Side-chain swaps in a minibinder against a Marinobacter response regulator

The target is a two-component system response regulator from Marinobacter.

Target sequence: MDNIQATTPLVLIAEDDPDDRMLIREAFEERCPNCRLRFVQDGEELMAFIGESLSDAQNLSPSVLPDMVLLDLNMPLKDGRESLIELRNIALFEQVPTVVMTTSESDEDKQFCLANGADDYLVKPSSYTKLLDAVESLQPYFLKNTGNH

Starting binder sequence: SERKEMLRQEIYAVKVSMHALKQFSDDVEAENPGSDSEEVKQTLQDAKDAFDFLKGKLEELKAELAQ

Computed backbone of the complex, before any changes:
């Protein structure tokens, strides 16, 4: 028996720095304790996750789509800008909110990401307290079905 | 707990400082490409030493947070 009210949001987070992954995890655990987090460390791992989701959908299996993607631009090997474009070319993920959170304050990076389908662009905050606030501000992206009437 | 929250604040602040040092070093290198200047070399070494000190501090804080 499905309990529609018990669906746990899944946030997919692409972040290569293990310390940033830990801090983001802690911030989500504090402000969004009822969501699951899946971390990938680069664009290749991101594409592997997407491939699993596509395979599940093709086999008519329940696919585990994230309710939001949080993407860092500055990843080794496969650039987050390239990953954004690839993610947005996948029809299954077109309805999944994608937020960029990165250290880049460049207007060029911001405009590029928004033009290529990012739903928001956040500069990584200057303090942990502001990271908590930023994480809380993301809730409308991944909790949209629970409180919507 | 409040102690773990304080540790997270300190860890994050150290990470911000480490990022600033790396950016500073990158800027110095970009403004002085291929420089043989001993002043430039010393500046970059001082930034590396400060970065390495903060990295050590970061590991101590992470170890305490894990307890």
């Amino acid at each position: 028996m499905d309990n529609i009210q018990a669906t746990t949001p899944l946030v997919l987070i692409a972040e290569d720095d293990p310390d940033d992954r830990m801090l983001i995890r802690e911030a989500f655990e504090e402000r969004c304790p009822n969501c699951r987090l899946r971390f990938v460390q680069d664009g290749e791992e991101l594409m592997a996750f997407i491939g699993e989701s596509l395979s599940d959908a093709q086999n008519l299996s329940p696919s585990v789509l994230p309710d939001m993607v949080l993407l860092d631009l500055n990843m080794p090997l496969k650039d987050g800008r390239e990953s954004l474009i690839e993610l947005r070319n996948i029809a299954l993920f077109e309805q999944v909110p994608t937020v960029v959170m990165t250290t880049s304050e460049s207007d060029e990076d911001k405009q590029f990401c928004l033009a290529n389908g990012a739903d928001d662009y956040l500069v990584k905050p200057s303090s942990y307290t502001k990271l908590l606030d930023a994480v809380e501000s993301l809730q409308p992206y991944f909790l949209k079905n629970t409180g919507n009437h | 707990s409040e102690r773990k929250e304080m540790l997270r604040q300190e860890i994050y602040a150290v990470k911000v400082s480490m990022h600033a040092l790396k950016q500073f070093s990158d800027d110095v290198e970009a403004e002085n490409p291929g420089s043989d200047s001993e002043e430039v070399k010393q500046t970059l070494q001082d930034a590396k030493d400060a970065f390495d000190f903060l990295k050590g501090k970061l590991e101590e804080l992470k170890a305490e947070l894990a307890q």

All structures, and all judgments of whether a swap raises, lowers or preserves binding, are computed rather than measured.

The first design makes Q9Y and K15Y in the starting binder, which serves as the template. On its first helix, Gln9 lies against the target's Tyr128 and hydrogen-bonds to Thr129, while Lys15 forms salt bridges with the target's Asp17 and Asp19. In this variant, the predicted interaction is greatly weakened. No reliable bound structure emerges, though losing charge pairing and a hydrogen bond could both contribute.

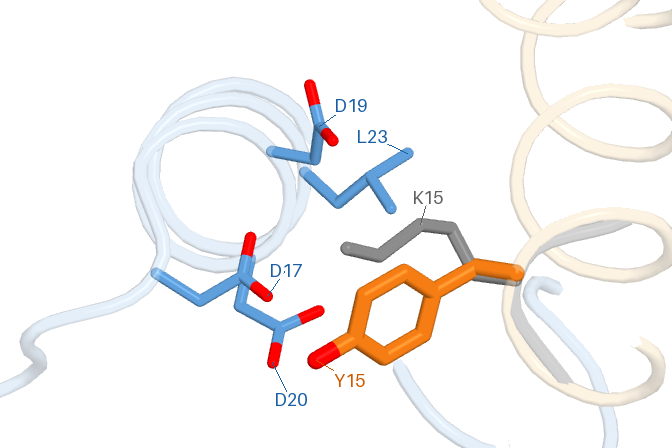
K15Y overlaid on the template's pose, with the old side chain gray, the new one orange and the target's Asp17, Asp19, Asp20 and Leu23 blue. The close-ups each come from a single predicted structure, whose polar contacts are dashed; a bond that most other predictions lack is treated as absent in the text.

E5L and V16E replace the binder's Glu5, near the like-charged Glu30 of the target, and Val16, which grazes the target's Ser126. Carrying both, the binder is predicted to interact more weakly than the template. Its placement is uncertain, but a new carboxylate may be unwelcome near so acidic a surface.

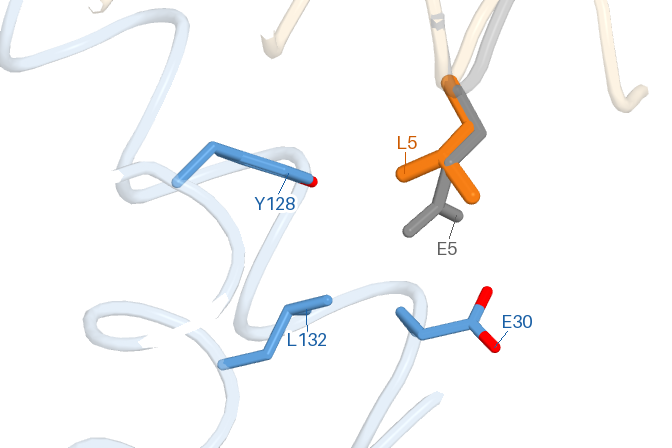
E5L beside the target's Glu30, Tyr128 and Leu132.

E5W and K15R alter the glutamate near the target's Glu30 and the lysine paired with its Asp17 and Asp19. Once they are made, the predicted interaction is roughly preserved, and the template stays. Trp5 rests against the target's Tyr128 and Leu132, and Arg15 pairs with its Asp17 and Asp20 while touching Asp19 and Leu23. The binder's Gln9 loses its hydrogen bond, which may offset any gain.

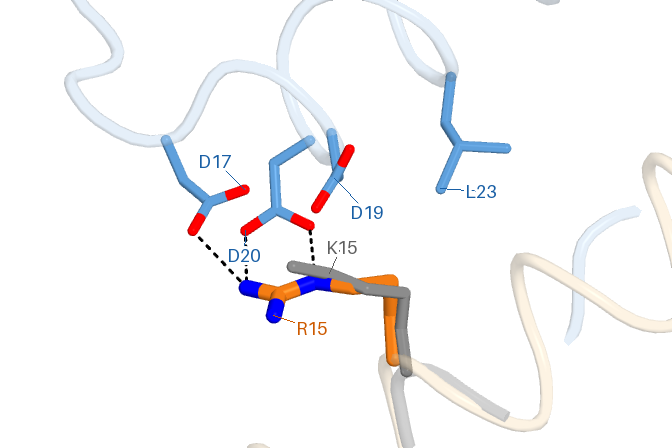
K15R among the target's Asp17, Asp19, Asp20 and Leu23.

The next design joins E5W, again near the target's Glu30, to L58N on the second helix, where Leu58 brushes the target's Asp19. In this variant, the computed interaction is weakened, and the new contacts are unresolved. Since Trp5 is tolerated alongside Arg15, suspicion falls on Asn58, a poorer helix former than leucine.

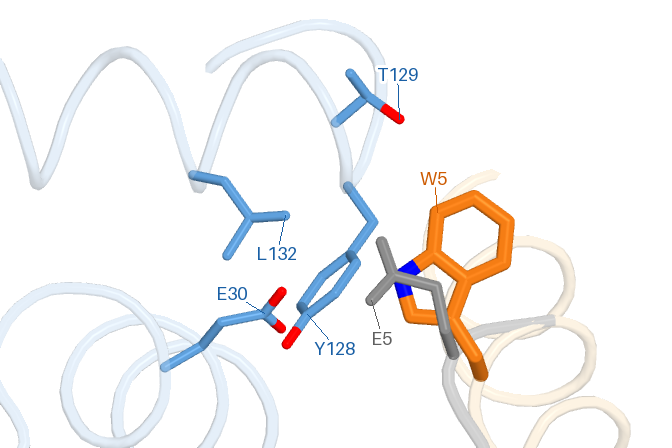
E5W with the target's Glu30, Tyr128, Thr129 and Leu132.

E5R and K62E reverse the charges of Glu5, near the target's Glu30, and second-helix Lys62, salt-bridged to the target's Asp19. With these swaps, the binder is expected to interact far more weakly than the template. No dependable pose is found, but Glu62 would plausibly repel the aspartate that lysine attracts.

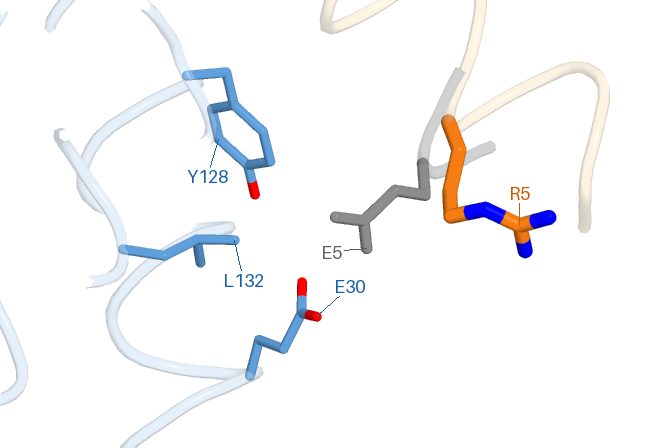
E5R near the target's Glu30, Tyr128 and Leu132.

K15L and M18K replace the lysine paired with the target's Asp17 and Asp19 and a methionine, one helical turn along, that has no lasting target contact. Once both are made, the predicted interaction is strengthened, and this design becomes the template. Lys18 takes over the salt bridges, while Leu15 lies against the target's Asp19 and Asp20. Elsewhere, the binder's Arg8 gains a salt bridge to the target's Glu30 and His19 a hydrogen bond to its Asp20, although the binder's Glu59 now approaches the like-charged Asp19. The swaps probably cooperate, preserving the charge pairing while freeing position 15 for a nonpolar side chain.

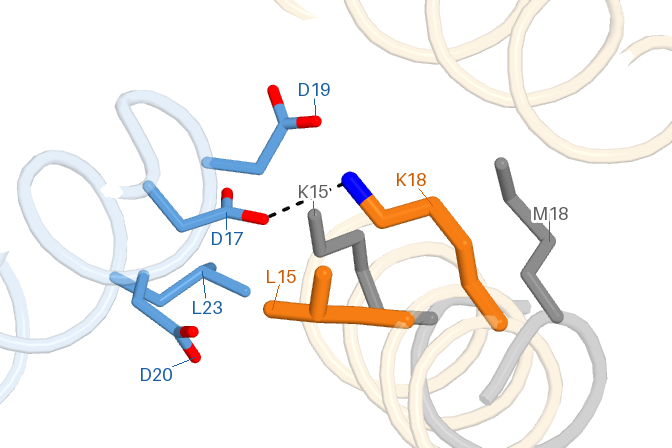
K15L and M18K facing the target's Asp17, Asp19, Asp20 and Leu23.

Q9K and L15R put positive charges in place of Gln9, which meets the target's Tyr128 and Thr129, and Leu15, which meets its Asp19 and Asp20. In this variant, the modelled interaction is greatly weakened, with no trustworthy pose. Arginine is tolerated at position 15 in the starting background, so the cause may be the loss of Gln9 or crowding of charge beside the binder's new Lys18.

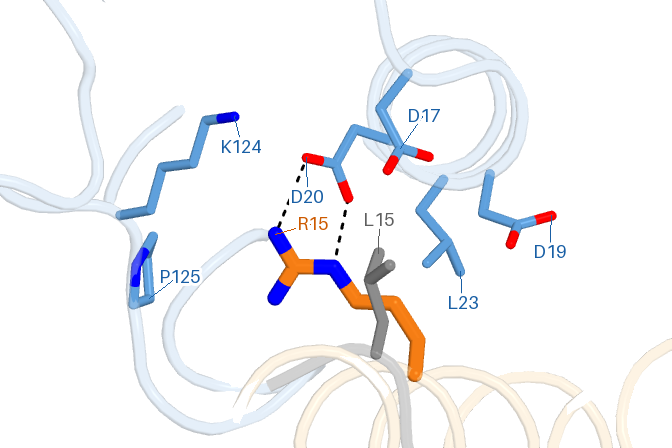
L15R with the target's Asp17, Asp19, Asp20, Leu23, Lys124 and Pro125.

Q9F and I11N replace the glutamine bonded to the target's Thr129 and the first-helix isoleucine resting on its Leu23. Carrying them, the binder forms a much weaker predicted interaction than the template. Its position is unresolved, but both swaps look mismatched: the phenyl ring cannot replace the hydrogen bond, and asparagine is a polar partner for leucine.

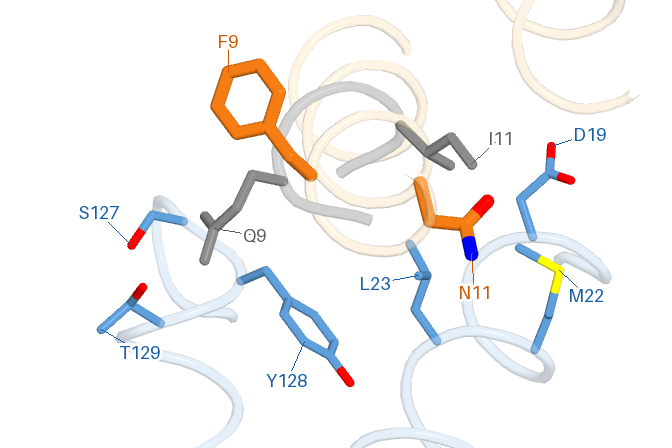
I11N and Q9F overlaid on the template's pose, near the target's Met22, Leu23, Tyr128 and Thr129.

E5F and Y12F come next. Glu5 now touches the target's Tyr128 while staying near Glu30. Tyr12, on the first helix, nestles among the target's Leu23, Tyr128, Leu131 and the loop from Pro125 to Ser127, hydrogen-bonding to the Pro125 backbone. Once the swaps are made, the predicted interaction is severely undermined and no clear binding mode remains. Loss of the tyrosine hydroxyl is a likely cause, though Phe5 may contribute.

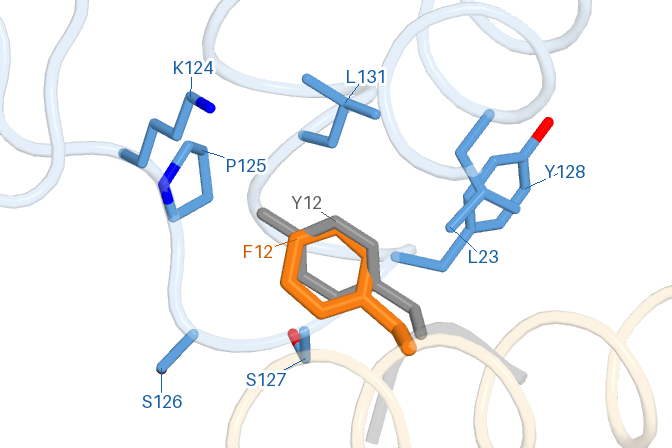
Y12F beside the target's Leu23, Pro125, Ser126, Tyr128 and Leu131.

K18D and K62F remove Lys18, paired with the target's Asp17 and Asp19, and Lys62, which pairs with Asp19 and now touches the target's Met22. In this variant, the computed interaction is much weakened. The complex cannot be modelled with confidence, but Asp18 would presumably be repelled by the target's aspartates.

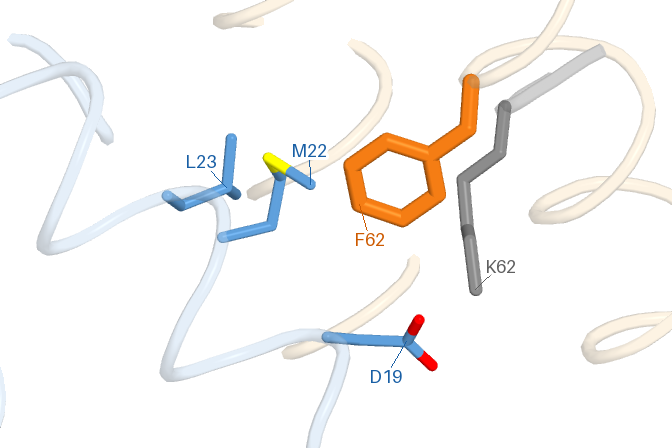
K62F near the target's Asp19, Met22 and Leu23.

H19K and L58R change His19, which hydrogen-bonds to the target's Asp20 and touches Thr103, and Leu58, in light contact with the target's Asp19. Carrying these, the binder is predicted to interact far more weakly than the template, without a settled pose. Positive charge alone is apparently insufficient on this acidic surface, and the shapes of histidine or leucine may matter more here.

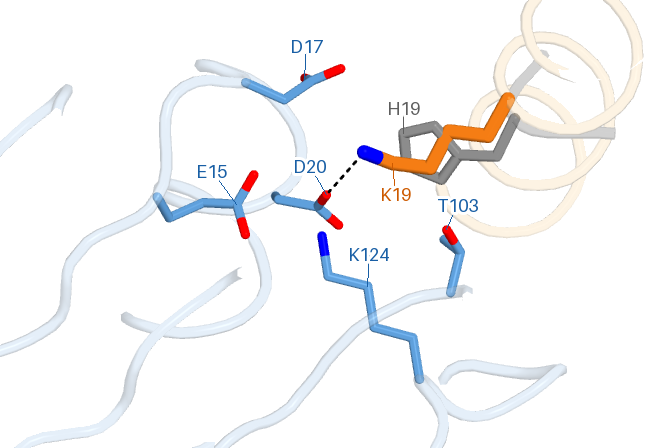
H19K with the target's Glu15, Asp17, Asp20, Thr103 and Lys124.

Q9G and K62M replace the glutamine at the target's Tyr128 and Thr129 and the lysine at its Asp19 and Met22. Once they are made, the expected interaction is badly undermined, and new contacts cannot be assigned. Glycine offers no side chain and tends to loosen helices, which could explain the loss, although its effect is not separated from that of Met62.

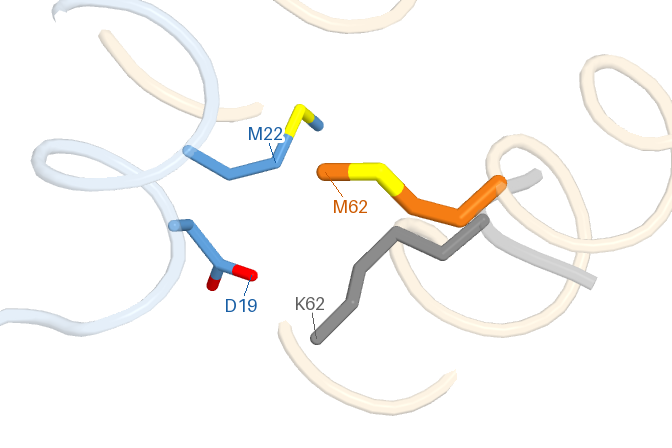
K62M beside the target's Asp19 and Met22.

R8E and Y12W alter first-helix Arg8, which pairs with the target's Glu26 and Glu30 and leans on Tyr128, and Tyr12, bonded to the target's Pro125 backbone. In this variant, the predicted interaction is sharply weakened and its geometry is uncertain. Glu8 would face like charges, and tryptophan may be too bulky for the tyrosine's site.

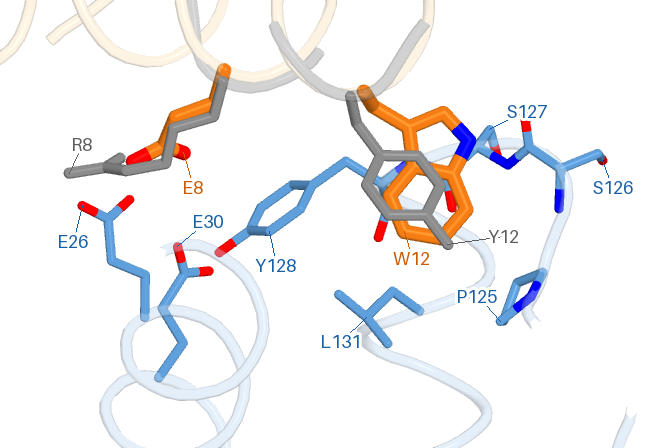
Y12W and R8E overlaid on the template's pose, with the target's Glu26, Glu30, Pro125, Tyr128 and Leu131.

L15H and K62P replace the leucine against the target's Asp19 and Asp20 and the lysine against its Asp19 and Met22. With both, the binder's computed interaction is far weaker than the template's, and no convincing complex forms. Proline, lacking a backbone amide hydrogen, may disrupt the second helix, so little can be concluded about His15.

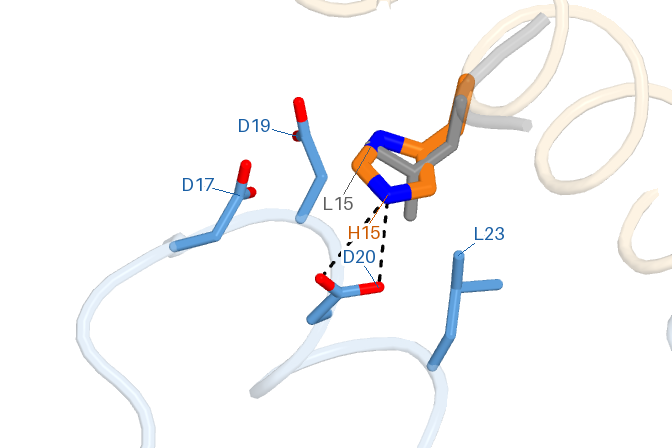
L15H among the target's Asp17, Asp19, Asp20 and Leu23.

I11M and K62A change Ile11, which touches the target's Leu23, and again the lysine at its Asp19 and Met22. Once they are made, the predicted interaction is greatly strengthened, and this design becomes the template. Met11 reaches across the target's Asp19, Met22 and Leu23, and Ala62 keeps contact with Met22. The binder's Leu65 now settles against the target's Met22 and Glu26, while its Glu59 no longer lies close to Asp19. A longer side chain at 11 and a small one at 62 may allow a closer fit that outweighs the lost salt bridge, though neither swap is tested alone.

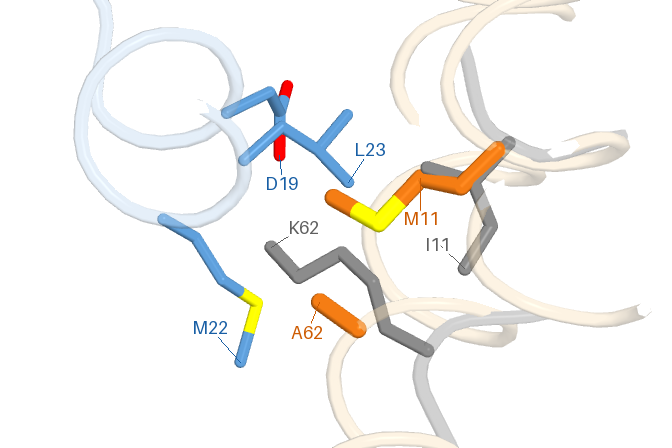
I11M and K62A against the target's Asp19, Met22 and Leu23.

Q9A and Y12F alter the side chains that hydrogen-bond to the target's Thr129 and Pro125 backbone, respectively. In this variant, the modelled interaction is greatly weakened. Ala9 makes no persistent contact, and Phe12 keeps most of the tyrosine's neighbours but loses Pro125 and its hydrogen bond. The binder's Arg8 also loses its packing against the target's Glu26 and its salt bridge to Glu30. The missing hydrogen bonds probably help to position the first helix.

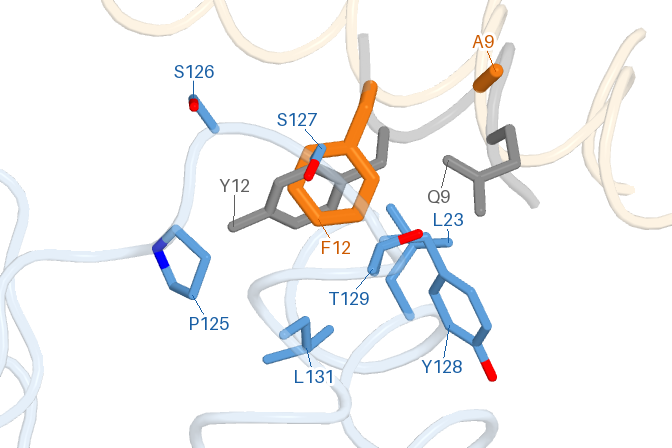
Y12F and Q9A with the target's Leu23, Pro125, Tyr128, Thr129 and Leu131.

K18M and L65I replace the lysine paired with the target's Asp17 and Asp19 and the second-helix leucine on its Met22 and Glu26. Carrying them, the binder is predicted to interact much more weakly than the template. Neither new residue holds a stable contact, Met11 parts from the target's Asp19, and Ala62 from its Met22. Methionine cannot form salt bridges, and isoleucine, branched closer to the backbone, may not reach as leucine does.

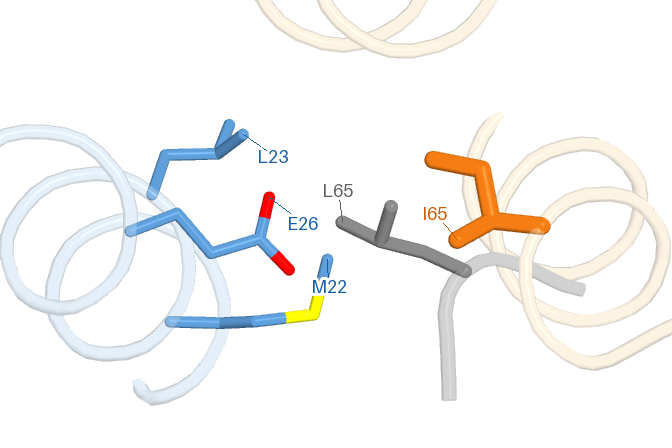
L65I near the target's Met22, Leu23 and Glu26.

R8Y and L15P change Arg8, which pairs with the target's Glu26 and Glu30 and touches Leu23 and Tyr128, and Leu15, against the target's Asp19 and Asp20. Once both are made, the predicted interaction is severely undermined, leaving no reliable pose. Tyrosine gives up the charge pairing, and proline probably distorts the first helix.

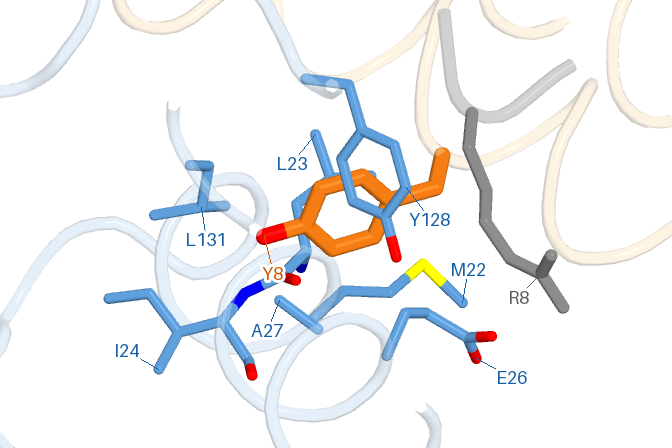
R8Y overlaid on the template's pose, with the target's Met22, Leu23, Glu26, Tyr128 and Leu131.

The best design overall carries I11M, K15L, M18K and K62A. Its interface is modelled with confidence, and its predicted binding is far better than that of the starting binder.

Final binder sequence: SERKEMLRQEMYAVLVSKHALKQFSDDVEAENPGSDSEEVKQTLQDAKDAFDFLKGKLEELAAELAQ

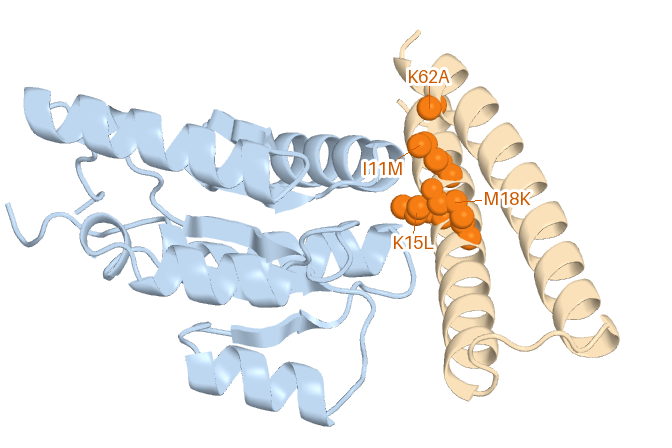
The final complex, with the target pale blue, the binder pale orange and the side chains that differ from the start as orange spheres.

The predictions favor a binder whose first helix meets the target's acidic residues with well-placed positive charges: Arg8 for Glu26 and Glu30, and Lys18 for Asp17 and Asp19. They also favor side chains that both pack and hydrogen-bond, with Gln9, Tyr12 and His19 engaging the target's Thr129, Pro125 backbone and Asp20, respectively. Along the target helix bearing Asp19, Met22 and Leu23, the preferred binder residues are nonpolar: a flexible methionine at 11, leucines at 15, 58 and 65, and a small alanine at 62.

Because the swaps come in pairs, these preferences are inferences about individual positions. The predictions disfavor designs with acidic residues at binder positions 8, 16, 18 or 62, proline or glycine within the helices, or asparagine in place of a nonpolar contact. They also disfavor every tested design that replaces Gln9 or Tyr12, even where the tyrosine loses only its hydroxyl.